Engineer: The target is a histidine kinase from Methylobacterium.

Target sequence: MSVSDILNRACQSEGEEPAIVRLGHHAIELWRAAEEIGDPSLLAALRPLVEHIGRALARDVADEACMDDTLH

Starting nanobody, numbered sequentially: DVQLVESGGGLVQAGGSLRLSCAASGFTFTDYYMYWGRQAPGKGREWVSGINTETGSTAYASSVKGRFTISRDNAKNTLYLQMNNLKPEDTALYYCARGLFFLPWDSTSLFDHWGQGTQVTVSS

A model of the two together, with the target as the first chain:
């Protein structure tokens, strides 16, 4: 399955990646850079942020995962 | 030097069982989430199952729930996939992968490392 096939899944918005998913990708980039630097204190500082982003990703995707909720 | 090495694949009859292993090295195993994915012939990668290595919480794709069991042994830095009641549509190259997030959905673009895979072939 190609990347374009994934983007055309029924529950995803056309032509727009959710901001929380973009934030997830940026967090991975930050984490990789911190690993390359090799400073344990940088990884420890990033860990709470990564955990918060993970919780937000799980929550936001559940709202968009073809659940039939009509109002906030 | 993150390394993930899968083993335990093979040829099995429909209805049979296999147990896959993934030996992890080069990182602190309990600091990350671990996953199994697969790639069937002519198809893209599909998320199969994930586990929080620290707490033991698990998640499964609907297509394998009730048939596959993910587990780990933190003392050996090893991830497992017990596959029961195998079907021909389970034929694929199975990969283990590492991730920063524990997500209960198809999130293969958010994995940061994965192994070479082990072939599972299910004949009828």
């Amino acid at each position: 399955m190609s990347v374009s096939d994934i983007l055309n899944r029924a529950c995803q918005s056309e032509g727009e990646e959710p901001a929380i998913v973009r934030l997830g990708h940026h967090a991975i980039e930050l984490w990789r850079a911190a690993e390359e630097i090799g400073d344990p204190s940088l990884l420890a500082a990033l860990r709470p942020l990564v955990e918060h982003i993970g919780r937000a990703l799980a929550r936001d995707v559940a709202d968009e995962a073809c659940m039939d909720d009509t109002l906030h | 030097d993150v390394q993930l090495v899968e083993s335990g694949g093979g040829l099995v009859q429909a209805g049979g069982s296999l147990r896959l292993s993934c030996a992890a090295s080069g990182f602190t195993f309990t600091d990350y989430y671990m996953y199994w994915g697969r790639q069937a012939p002519g198809k893209g990668r599909e998320w199969v199952s994930g586990i929080n290595t620290e707490t033991g919480s698990t998640a499964y794709a609907s297509s394998v729930k009730g048939r596959f069991t993910i587990s780990r042994d933190n003392a050996k830095n090893t991830l497992y996939l017990q596959m029961n009641n195998l079907k021909p549509e389970d034929t694929a190259l199975y990969y283990c992968a590492r991730g920063l997030f524990f997500l209960p959905w198809d999130s293969t673009s958010l994995f940061d490392h994965w192994g070479q895979g082990t072939q599972v072939t299910v004949s009828s």

Analyst: These structures and binding effects are model predictions, so experiments might show something different.

Engineer: What does P104R+D106P do in the binder's CDR3?

Analyst: Predicted affinity increases, and this mutant becomes the parent sequence. Neither position holds a steady target contact before or after, so direct contacts don't explain the gain. The pose shifts, perhaps because moving the proline reshapes the loop.

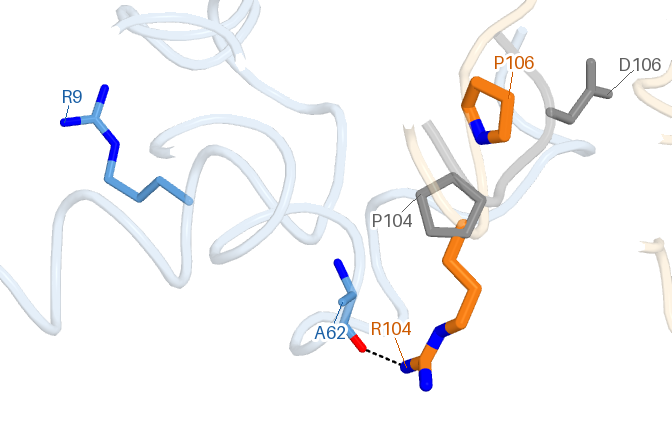
P104R+D106P is shown with target Arg9 and Ala62, with old side chains gray, new ones orange and target residues blue. Dashes in these pictures mark polar contacts in a single prediction; the text goes by what most predictions agree on, which may be fewer bonds.

Engineer: How about D31Q+L100M+W105N+L110H, across CDR1 and CDR3?

Analyst: It scores far below the parent sequence, with no reliable pose. In the parent sequence, binder Leu100 packs against target Ile28, Trp31 and Val50, and binder Leu110 against target Gly24, His25 and Leu57. Flexible methionine and polar histidine may suit these largely nonpolar patches poorly, but no edit is isolated.

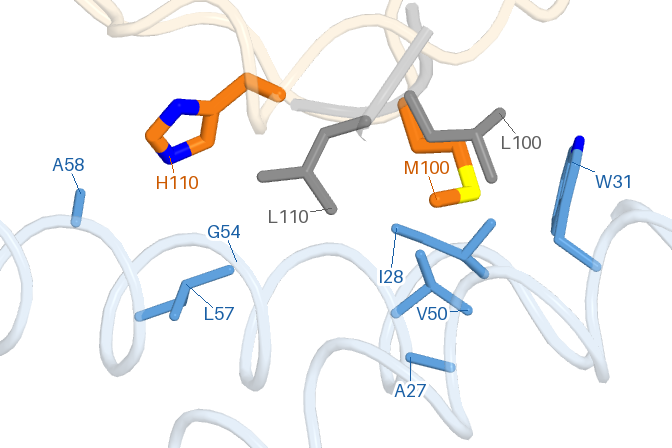
L100M+L110H is shown with target Ile28, Trp31, Val50 and Leu57.

Engineer: And Y32P+F101V+S107D+D112I, in the same loops?

Analyst: Computed binding goes down sharply, and the binder's placement becomes uncertain. Binder Phe101 normally covers target Gly24, Ile28, Val50, Ile53, Gly54 and Leu57, a helical surface that valine is probably too small to fill. Proline also removes the binder's Tyr32 side chain, and that residue hydrogen-bonds to target Trp31 and Glu35. Any of the edits could contribute.

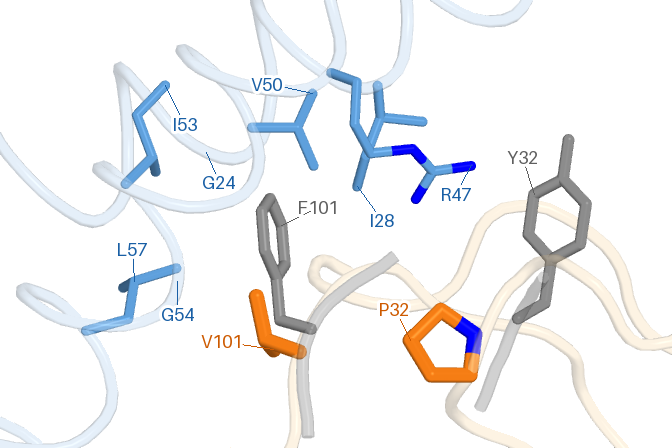
Y32P+F101V is laid onto the earlier pose, beside target Ile28, Arg47, Val50 and Leu57.

Engineer: What happens with W105G alone, in CDR3?

Analyst: It is predicted to be beneficial and is carried forward. The tryptophan only grazes target Val61, Met67 and Asp69, and glycine makes no lasting contact. Binder Ser109 gains packing against target His25, while binder Leu110 loses target Leu57. Shedding an underused bulky ring may let the loop settle differently.

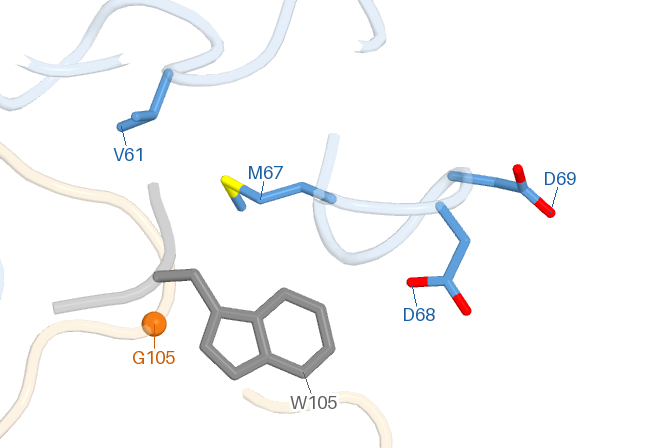
W105G is shown with target Val61, Met67 and Asp69.

Engineer: Staying in CDR3, what about R98P+L100Y+F101M+S109G?

Analyst: This mutant is predicted to bind far worse and has no dependable pose. It replaces binder Arg98, which forms a salt bridge with target Glu35, and binder Ser109, which hydrogen-bonds to target His25. The binder's hydrophobic Leu100 and Phe101 change too, so the causes can't be separated.

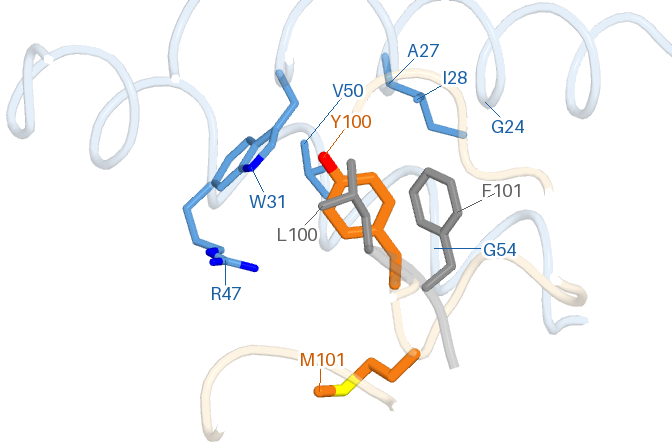
L100Y+F101M is overlaid on the earlier pose with target Ile28, Trp31 and Val50.

Engineer: How does D31N fare in CDR1?

Analyst: Predicted affinity decreases greatly. Binder Asp31 has a backbone hydrogen bond with target Arg47, whereas asparagine rests against target Trp31 in a shifted pose. Binder Arg98 loses its salt bridge and approaches the like-charged target Arg32. Since the two side chains are similar in size, the negative charge may help orient CDR1 near that Arg47.

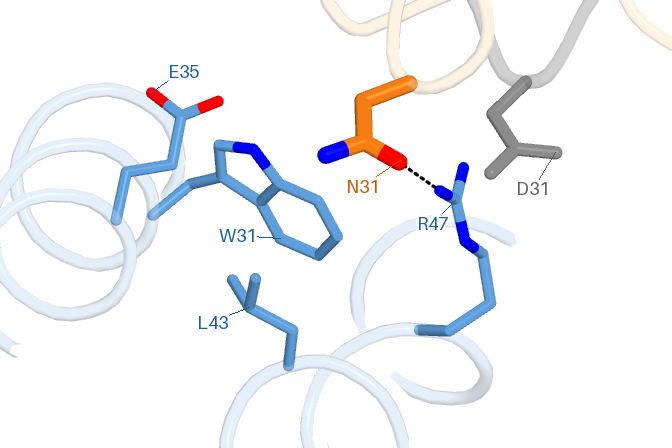
D31N is shown with target Trp31, Glu35 and Arg47.

Engineer: What comes of D31W+L100Y+F101Y+S109H?

Analyst: It is predicted to be strongly deleterious, leaving no trustworthy pose. The tyrosines bring hydroxyls to positions facing the nonpolar target Ile28 and Val50, where burying them could be costly. The binder also loses Asp31's charge and Ser109's small size, so that is only one possible cause.

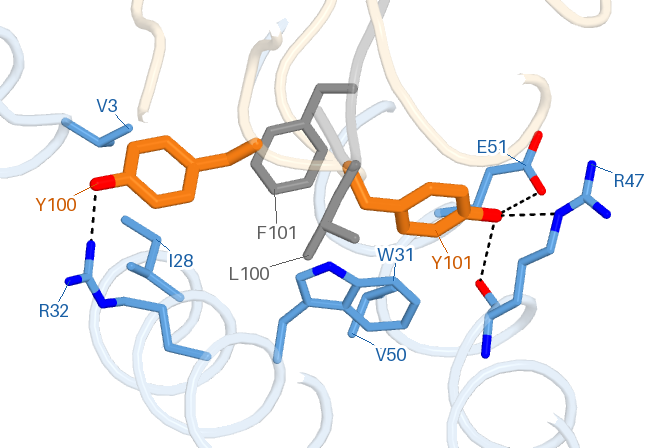
L100Y+F101Y is shown with target Ile28, Trp31 and Val50.

Engineer: And S57A+L110A, in CDR2 and CDR3?

Analyst: Computed binding goes down steeply, and the pose is unresolved. Binder Ser57 has no steady partner, while binder Leu110 lies against target Gly24 and His25. Lost packing from shortening the leucine is the likelier cause, though the pair doesn't isolate it.

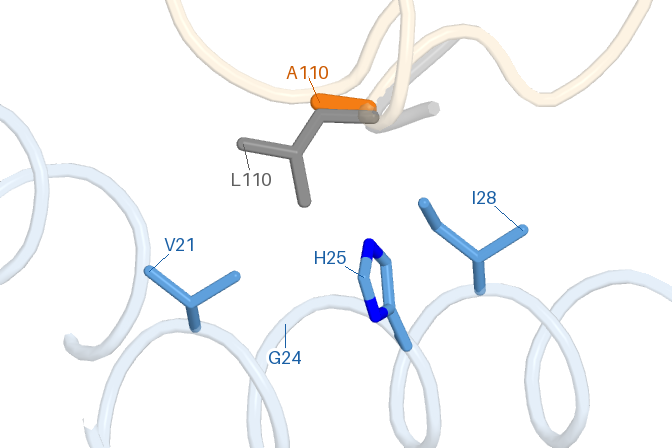
L110A is laid onto the earlier pose near target Val21, Gly24, His25 and Ile28.

Engineer: What does D112E do in CDR3?

Analyst: It scores far below the parent sequence. Both acids touch target Ile28, but glutamate loses the backbone hydrogen bond with target Arg32. As the pose shifts, binder Leu100 leaves target Val50, binder Leu103 leaves target Ala58, and binder Ser109 loses its hydrogen bond. The charge is unchanged, so side-chain length appears to matter.

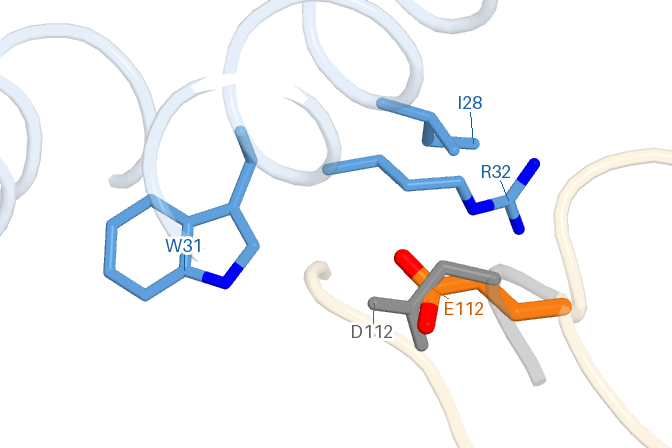
D112E is shown with target Ile28, Trp31 and Arg32.

Engineer: How about Y32H+R98N+L100F+F102Y?

Analyst: Predicted affinity decreases sharply, with no convincing placement. Binder Phe102 only brushes target Ala58, so the other edits seem likelier causes. They replace both binder residues that bond to target Glu35, and put a larger ring where leucine fits against target Ile28, Trp31 and Val50.

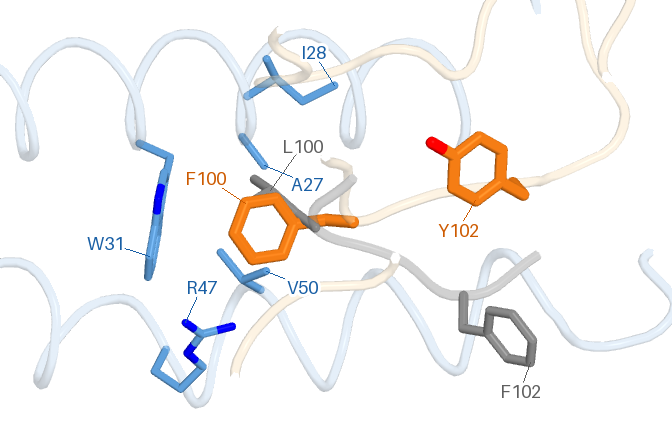
L100F+F102Y is overlaid on the earlier pose with target Ile28, Trp31 and Val50.

Engineer: What about S107R+T108D+L110F+F111L, all in CDR3?

Analyst: Computed binding goes up, making this the parent sequence. Unlike the serine it replaces, binder Arg107 reaches the target, forming a salt bridge with Glu17 and packing against Val21. Binder Phe110 keeps target Gly24 and His25 and adds Val21, Ile28 and Leu57. Binder Asp108 and Leu111 have no steady contacts, so the new charge pair and broader ring plausibly drive the gain, though neither is isolated. The shifted pose costs the binder Tyr32's contacts with target Trp31, and Arg98's salt bridge.

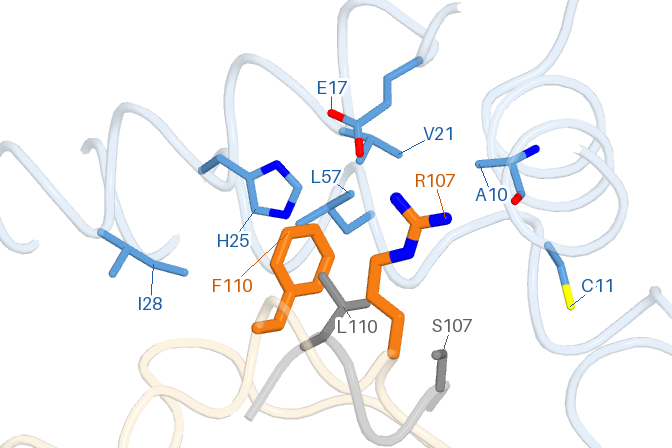
S107R+L110F is shown with target Glu17, Val21, His25 and Leu57, with the old binder laid onto the new pose.

Engineer: From there, what does E54D+S57T+R107P+S109D do?

Analyst: It is predicted to bind worse. The two CDR2 positions make no steady contact either way. Binder Pro107 trades the salt bridge for packing against target Ser2 and Val3. Binder Asp109 still bonds to target His25 and adds a bond to Val3's backbone, but sits near target Glu17. Replacing attraction with repulsion there may outweigh the new contacts.

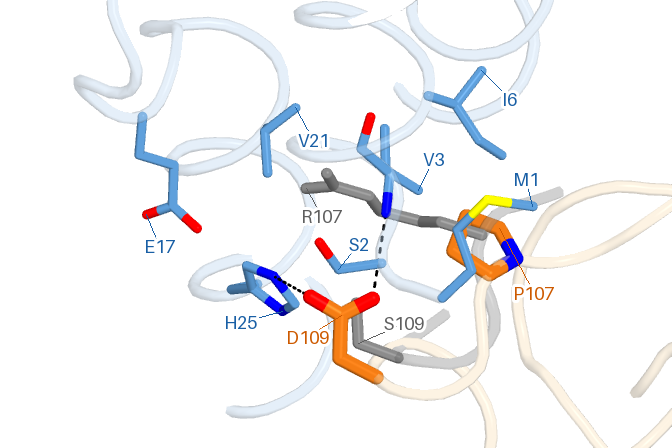
R107P+S109D is shown with target Ser2, Val3, Glu17 and His25.

Engineer: And R98N by itself, at the start of CDR3?

Analyst: That edit is predicted to be highly deleterious, and no clear pose emerges. The contacts don't explain it, since binder Arg98 now merely sits near the like-charged target Arg32. It might support the loop's shape.

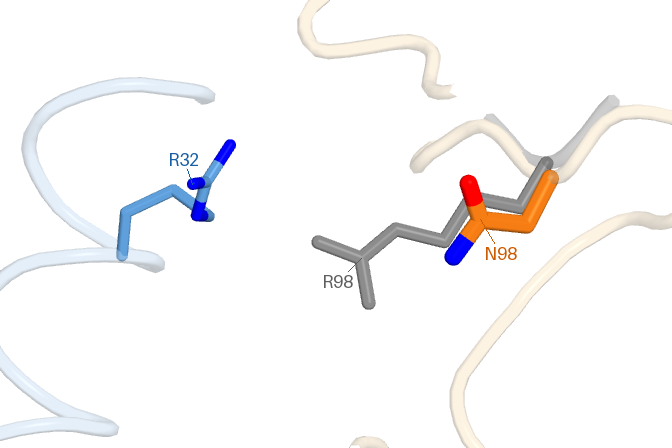
R98N is laid onto the earlier pose beside target Arg32.

Engineer: How does Y32F+R104K+G105Q+S109T compare?

Analyst: It scores below the parent sequence. Lacking the hydroxyl, binder Phe32 loses the hydrogen bond to target Glu35, which may account for the drop. Binder Thr109 preserves the bond to target His25. Binder Gln105 meets target Met67 and binder Lys104 skims target His72, apparently without compensating.

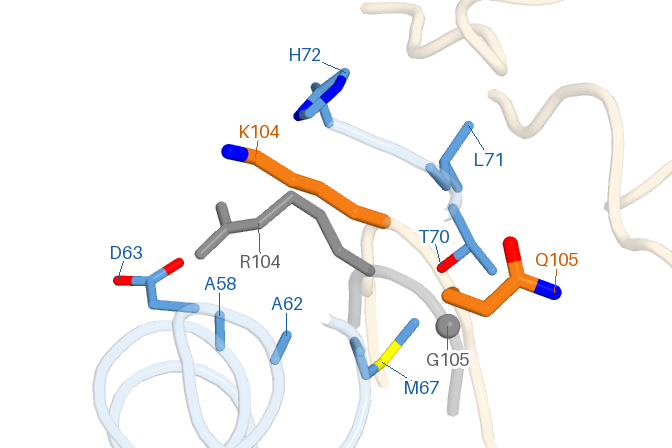
R104K+G105Q is shown with target Met67 and His72.

Engineer: What about Y32L+F101I?

Analyst: The mutant is predicted to bind much worse and can't be placed reliably. Leucine can't replace tyrosine's hydrogen bond to target Glu35. Branched isoleucine may also fit less well than a flat ring over target Gly24 and Gly54, whose lack of side chains leaves room on the helices. Either edit could be responsible.

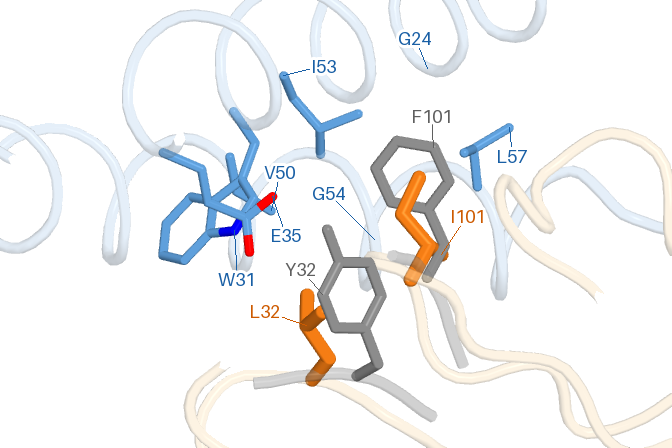
Y32L+F101I is shown with target Gly24, Trp31, Glu35 and Gly54.

Engineer: And S109Y, in CDR3?

Analyst: Computed binding goes down a long way. Tyrosine lies against target Val21 and His25 but loses serine's hydrogen bond to that histidine. The pose shifts, and binder Arg107 loses target Glu17 and Val21, suggesting that the ring crowds it out.

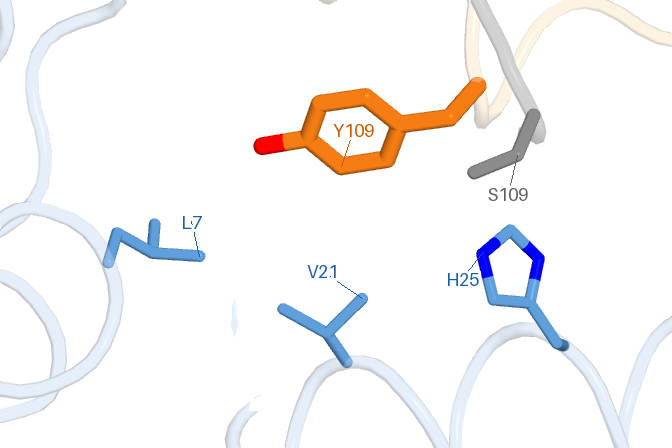
S109Y is shown with target Leu7, Val21 and His25.

Engineer: Which design comes out best overall?

Analyst: The one carrying P104R+W105G+D106P+S107R+T108D+L110F+F111L. It scores far above the start, with a moderately confident predicted interface.

Final sequence: DVQLVESGGGLVQAGGSLRLSCAASGFTFTDYYMYWGRQAPGKGREWVSGINTETGSTAYASSVKGRFTISRDNAKNTLYLQMNNLKPEDTALYYCARGLFFLRGPRDSFLDHWGQGTQVTVSS

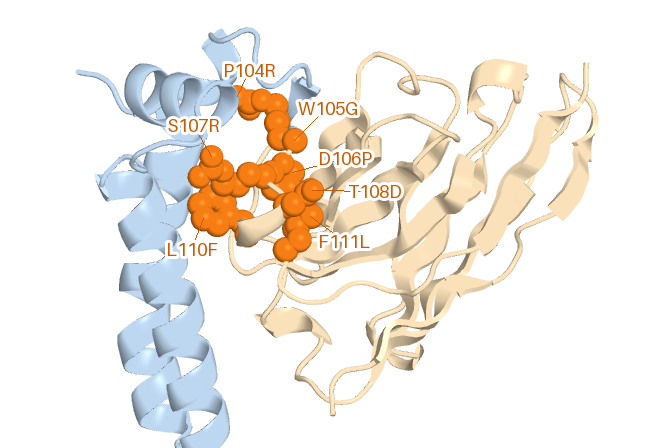
The final complex shows the target in pale blue and the binder in pale orange, with side chains that differ from the start as orange spheres.

Engineer: So what does this target want from a binder?

Analyst: The predictions favor a hydrophobic CDR3 core against the target's helices. Binder Leu100, Phe101, Leu103 and Phe110 cover the surface around target Ile28, Val50 and Leu57, with flat rings over its glycines. Evidence for those individual side chains comes from contacts and combined edits.

Around that core, they favor matched polar partners: binder Asp31 for target Arg47, binder Tyr32 for target Glu35, binder Arg107 for target Glu17, and a small hydrogen-bonding residue like binder Ser109 for target His25. Binder position 112 does better with the short aspartate, which ends up in a salt bridge with target Arg32.

They also favor keeping binder Arg98, despite its lack of an attractive target contact. In the binder, they argue against bulky rings at 105 and 109, a neutral amide at 31 and a longer acid at 112. Less certainly, they disfavor shrinking 110, replacing Leu100 or Phe101, and bringing negative charge near target Glu17.